The target is DNA polymerase IV from Burkholderiales, a polymerase that copies past damaged DNA. The sequence used here may cover only part of the protein.

Target sequence: MDAFYASVELLRYPELRGQPVVIGGGRDAAPEMLPDGTRRFAKLRDYVGRGVVTTSTYDARALGVFSAMGMMKAAKLAPDAILLPTDFDSYRRYSRLFVSPR

The site combines a helical face rich in aromatic side chains with a short strand and neighbouring loops. The starting binder is a helical minibinder of 89 residues.

Starting sequence: SDGDDDDEERQLREAARVAKLGDRLLNRLERRMRNPDATIREVKRIARRRIRRLQRRLRETDNPNVKTMAMAEEMKIIQAAMRFMLKHQ

The two are predicted to dock like this:
């Protein structure tokens, strides 16, 4: 199961498997729930800021978007890629649980 | 030259070095996990040491991009170690 190496953000949205996805936005990049029950995802072209790519899917890497790239540069390379916010709360939770003794 | 552009380029280069460090730490952990002698106890010990190294980079910097990359690389190590523990338990 390849989901184990996916970022925690991608585990939330299995419908994005196989698409170019870039993690690195803030909370304002969170997906919107539409009235019909589906989600609308932000596009990388709409990003504004000084952040970096934390991770990207294989399809986004094929477009030249890699970890630690500036997000404004990534937006020029892959404007149609899906943008997801970095989930710092999950990172803190997993770090605490894993580092505890035993 | 323009100080703001140079500072942003420096911040991005620093973040890239953390991403490369994280990749090296993960690759070495995954190589150890492929060894048939590897145990859960050993994998957890190695992973914790590597997480602590990334956490030190996070504490020692005021560069927000380095902080972001250190946390992301830490999570990759945690996920790899957790997969190993679930598979071997």
């Amino acid at each position: 199961m390849d989901a184990f190496y996916a970022s925690v953000e991608l585990l939330r949205y299995p419908e994005l498997r196989g698409q170019p996805v870039v993690i690195g936005g803030g909370r304002d990049a969170a997906p919107e729930m539409l009235p019909d029950g589906t989600r609308r995802f932000a596009k990388l072209r709409d990003y504004v800021g000084r952040g970096v790519v934390t991770t990207s899917t294989y399809d986004a890497r094929a477009l030249g978007v890699f970890s630690a790239m500036g997000m404004m540069k990534a937006a020029k390379l892959a404007p149609d890629a899906i943008l997801l916010p970095t989930d710092f709360d999950s990172y803190r939770r997993y770090s605490r649980l894993f580092v505890s003794p035993r | 030259s323009d100080g703001d552009d140079d500072d942003e380029e420096r911040q991005l280069r620093e973040a890239a070095r953390v991403a490369k460090l994280g990749d090296r730490l993960l690759n070495r952990l995954e190589r150890r996990m492929r060894n048939p002698d590897a145990t859960i106890r050993e994998v957890k010990r190695i992973a914790r040491r590597r997480i602590r190294r990334l956490q030190r980079r996070l504490r020692e910097t005021d560069n927000p991009n380095v902080k972001t990359m250190a946390m992301a690389e830490e999570m990759k190590i945690i996920q790899a170690a957790m997969r190993f523990m679930l598979k071997h338990q």

The binder's third helix runs across the site, from the target's Val52 past Phe88 and Tyr91 to Phe98, which the second helix also covers. The first helix touches the target's Gly70. All structures, and all verdicts on whether binding rises, falls or holds, are computed rather than measured. Each mutant is built on and compared with the incumbent, the best design so far.

The first mutant combines E30D and R48K. The binder's Glu30 grazes the target's Tyr5, and Arg48 lies against the target's Phe98. Predicted binding is about the same, so the incumbent stays. Asp30 now touches the target's Met1 and Lys48 still rests on Phe98. Both substitutions preserve charge, which may explain the tolerance.

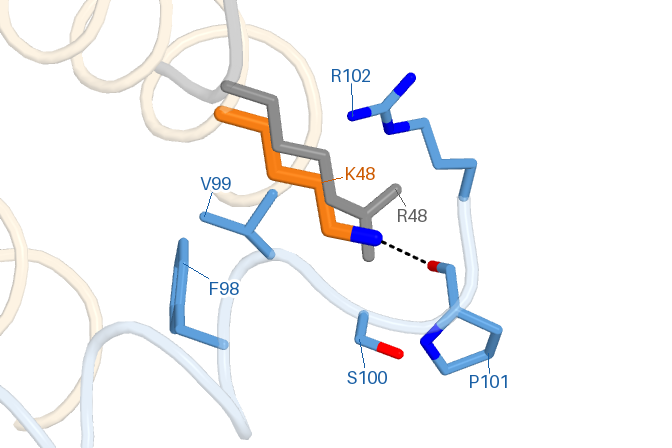
R48K beside target residues Phe98 to Arg102, with the old side chain gray, the new one orange and the target blue. Dashes in these pictures mark polar contacts in a single prediction; the discussion ignores those that don't recur across predictions.

A72Y and A81L enlarge alanines that sit against the target's Thr54 and Phe98, respectively. The modelled interaction holds level, and neither is kept. Tyr72 adds hydrogen bonds to the target's Thr55 and Asp2 backbone, while Leu81 stays on Phe98. The binder's Ala47 and Ile51 lose that ring, however, perhaps cancelling any benefit.

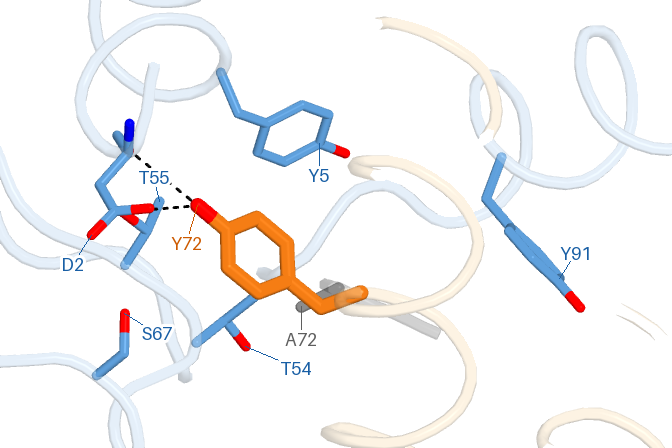
A72Y with the target's Asp2, Thr54 and Thr55.

K44R replaces a second-helix lysine that has no steady target contact. No gain or loss is predicted, and the lysine remains. The arginine only brushes the target's Phe98 and Ser100, probably too lightly to matter.

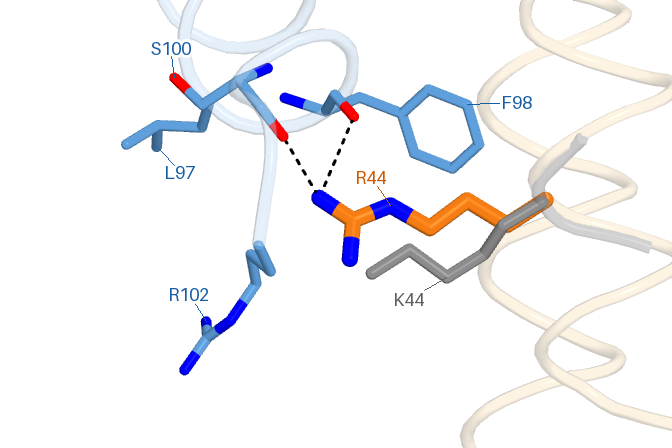
K44R near the target's Phe98, Ser100 and Arg102.

H88N alters a histidine near the binder's C-terminus, also without a steady contact. The modelled interaction is essentially unchanged and the mutant is set aside. Asparagine makes no lasting contact either, suggesting that the position lies outside the interface.

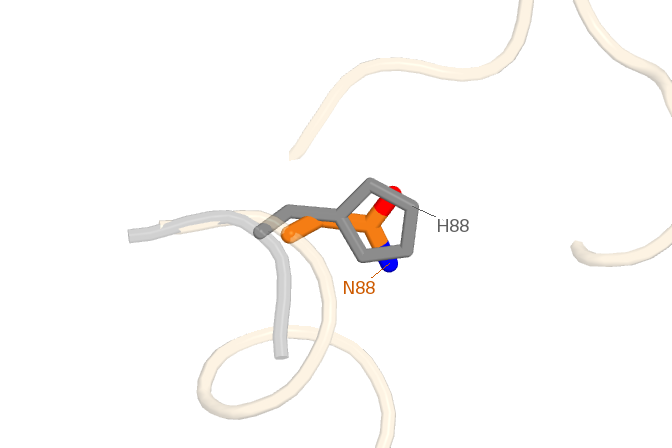
H88N, with no target residue near enough to draw.

E8Y puts an aromatic ring in the first helix, where Glu8 has no stable hold on the target. The result is a predicted gain, and this mutant becomes the incumbent. Tyr8 packs against the target's Arg50 and hydrogen-bonds to the Gly51 backbone. The binder's Asp5 also forms a salt bridge with Arg50, and Asn65 bonds to the target's Val52 backbone, though Gln79 loses its bond to the target's Ala6. The ring probably anchors this end of the binder, since it can lie along an arginine while offering a hydroxyl to the main chain.

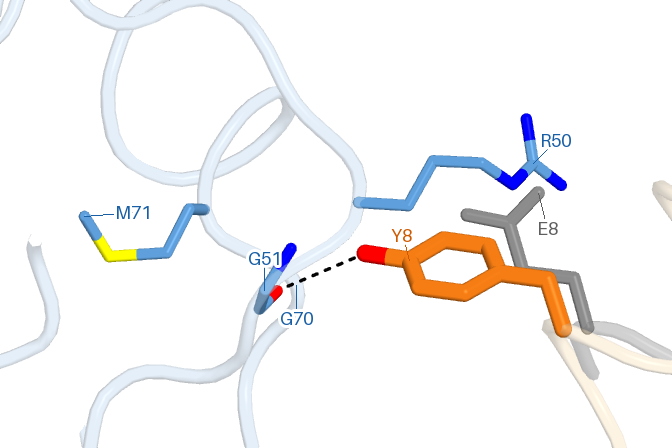
E8Y with the target's Arg50, Gly51, Gly70 and Met71.

N27A trims a first-helix asparagine with no persistent target contact. Predicted binding stays level and the incumbent stands. Alanine does not engage the target either, so the amide is apparently dispensable.

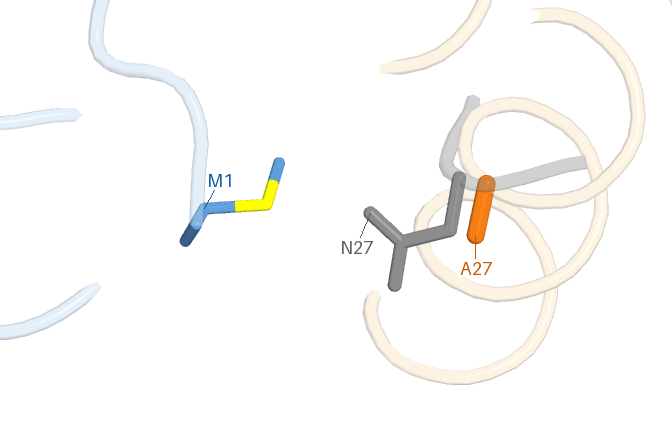
N27A near the target's Met1.

D5E lengthens the binder's acid that pairs with the target's Arg50. The modelled interaction gets neither stronger nor weaker, and Asp5 stays. Glutamate forms the same salt bridge, so either length seems to serve.

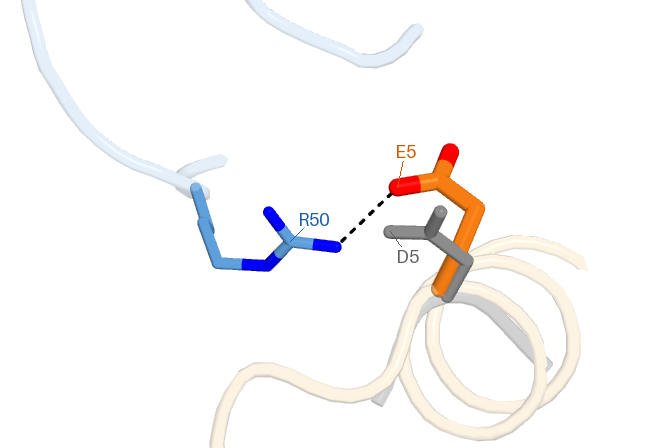
D5E with the target's Arg50.

M71I introduces a branched side chain where the binder's methionine lies against the target's Phe88 and Tyr91. The prediction is a tie, leaving methionine in place. Isoleucine touches the same rings, which suggests that this patch accepts more than one hydrophobic shape.

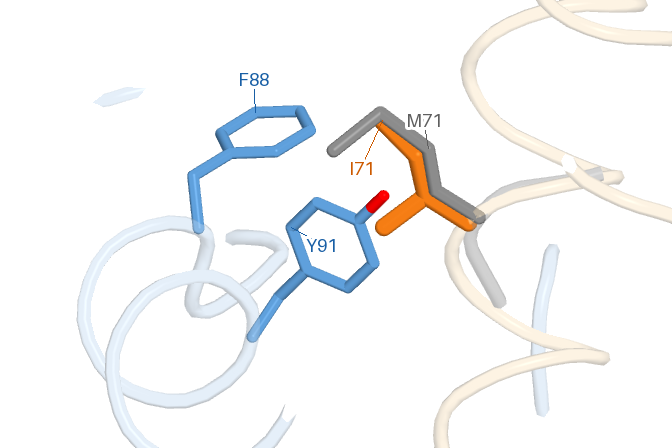
M71I with the target's Phe88 and Tyr91.

E74Q removes the charge from a glutamate that, in the incumbent, rests on the target's Tyr91 and hydrogen-bonds to it and to Ser95. The modelled interaction gets stronger, and the substitution is carried forward. Gln74 retains only the Ser95 bond, while the binder's Arg48 picks up contact with the target's Val99. The contacts alone do not explain the gain. Plausibly, a neutral amide costs less to bury beside this aromatic face than a carboxylate does.

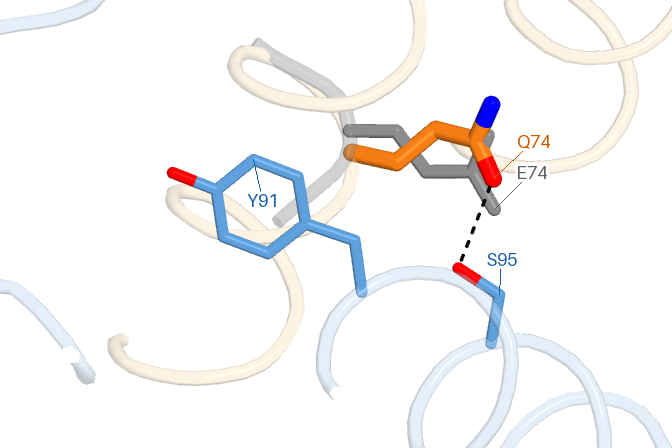
E74Q with the target's Tyr91 and Ser95.

M75Y replaces a methionine that packs against the target's Tyr91 and Tyr94. Predicted binding barely moves, and the mutant is not adopted. Tyr75 keeps only Tyr91, while the binder's Leu26 and Glu30 reach the target's Tyr5. The ring seems to redistribute contacts without improving the fit.

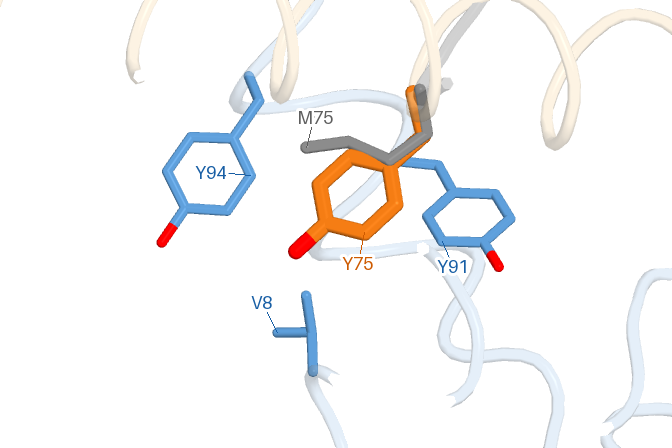
M75Y with the target's Val8, Tyr91 and Tyr94.

E30L and M69Q come together. In the incumbent, Glu30 has no steady contact and Met69 lies on the target's Val52 and Ala68. The pair brings a predicted loss and is dropped. Leu30 touches the target's Phe4, and Gln69 gives up Val52 while bonding to the target's Thr54 backbone. The backbone bonds made by the binder's Tyr8 and Asn65 disappear, as does Thr68's contact with Val52. A loosened hold around that valine is a likely cause, but neither substitution is tested alone.

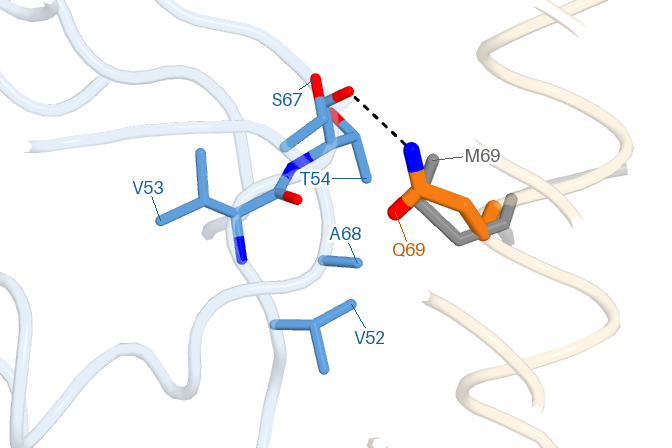
M69Q with the target's Val52, Thr54 and Ala68.

R83K changes an arginine that leans on the target's Phe4 in the incumbent. The modelled interaction is about as strong as before, so arginine stays. Lysine hardly reaches the ring, implying that this contact contributes little.

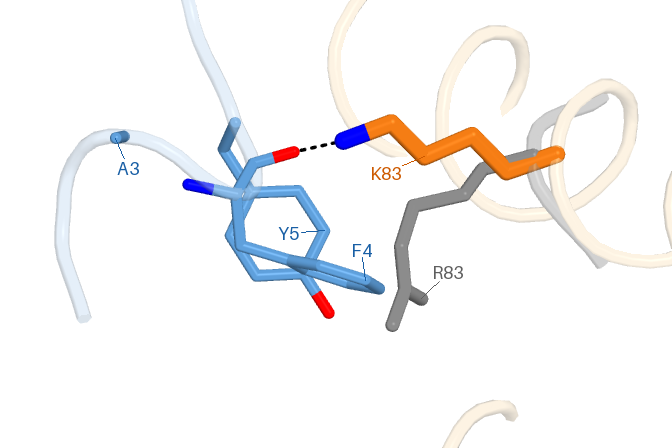
R83K near the target's Phe4 and Tyr5.

T68D places an acid where the binder's threonine touches the target's Val52 and Phe88. Predicted binding is preserved, and the incumbent is retained. Asp68 only skims the target's Thr54 and Phe88, while the binder's Gln55 and Gln74 gain hydrogen bonds to the target's Tyr91. These may compensate for the lost packing.

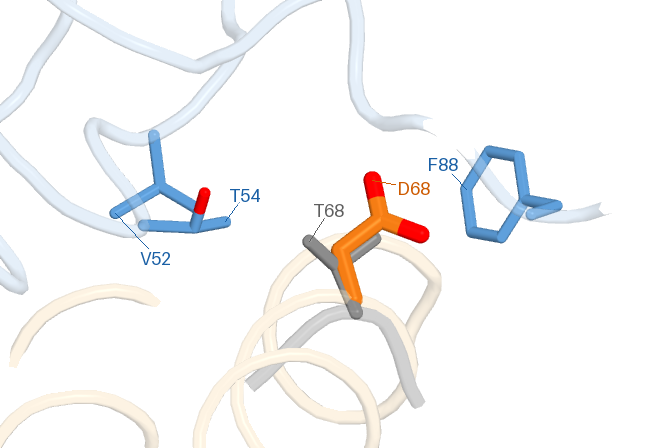
T68D with the target's Val52, Thr54 and Phe88.

Y8I exchanges the tyrosine that engages the target's Arg50 and Gly51 for an aliphatic residue. The modelled interaction gets weaker, and Tyr8 stays. Isoleucine still touches Arg50 but cannot bond to the Gly51 backbone, and the binder's Asp4 and Asp5 lose their bonds to Arg50. Hydrophobic contact alone appears insufficient here.

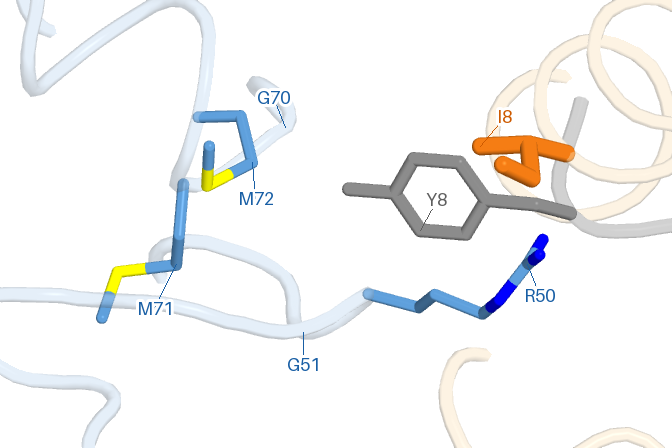
Y8I with the target's Arg50, Gly51 and Gly70.

Y8D replaces the same tyrosine, with its Arg50 packing and Gly51 bond, by a short acid. The predicted loss is large, and the mutant is discarded. Asp8 does form a salt bridge with the target's Arg50, but the Gly51 bond goes. So do the Arg50 bonds of the binder's Asp4 and Asp5, and Asn65's bond to the target's Val52. The new acid may compete with its neighbours for the arginine while lacking the reach to secure the loop.

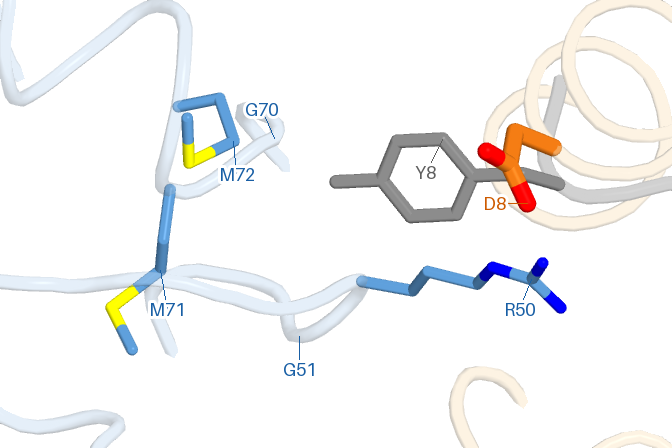
Y8D with the target's Arg50, Gly51 and Gly70.

K44R returns, now with N65F. In the incumbent, Lys44 grazes the target's Phe98, while Asn65 packs on the target's Gly51 and Val52 and hydrogen-bonds to the backbone of Arg50 and Val52. The pair gives a predicted gain and becomes the incumbent. Phe65 keeps the packing without the hydrogen bonds, and a broad ring may cover this small nonpolar patch better. Arg44 sits near the like-charged Arg102 of the target, while the binder's Arg48 gains a bond to the target's Val99 backbone. The earlier tie for K44R points toward N65F, but that was on a different background, so the credit remains uncertain.

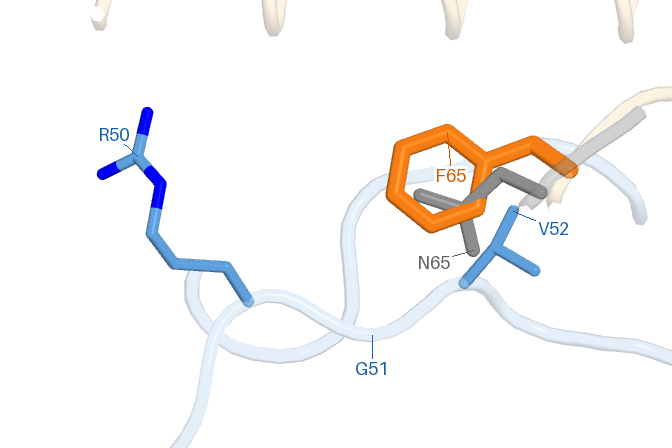
N65F with the target's Arg50, Gly51 and Val52.

This mutant is the best design overall. It carries E8Y, K44R, N65F and E74Q, has a confidently modelled interface, and shows a large predicted gain over the start.

Final sequence: SDGDDDDYERQLREAARVAKLGDRLLNRLERRMRNPDATIREVRRIARRRIRRLQRRLRETDNPFVKTMAMAEQMKIIQAAMRFMLKHQ

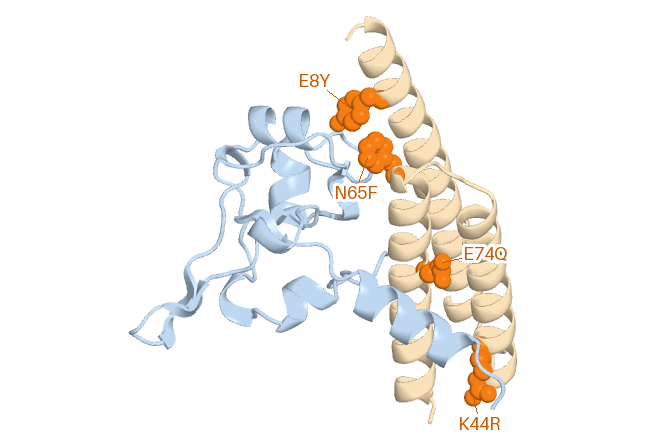
The final complex, with the target pale blue, the binder pale orange and the side chains that differ from the start as orange spheres.

Against this target, the predictions favor a firm hold on the stretch from Arg50 to Val52. Binder position 8 does best with tyrosine, which offers both a ring and a backbone hydrogen bond, supported by either acid at position 5. Phenylalanine at 65 and methionine at 69 cover the target's Val52, though the evidence for each comes from paired substitutions.

On the target's helical face, the models favor neutral glutamine at binder position 74, facing Ser95, among hydrophobic side chains at 71, 75 and 78. The target's Phe98 is enclosed by binder positions 47, 48, 51, 78, 81, 82 and 85, mostly nonpolar and mostly untested. The substitutions tried at 27, 83 and 88 make little predicted difference. The choices to avoid are isoleucine or an acid at 8, especially aspartate, a carboxylate at 74, and leucine at 30 combined with glutamine at 69.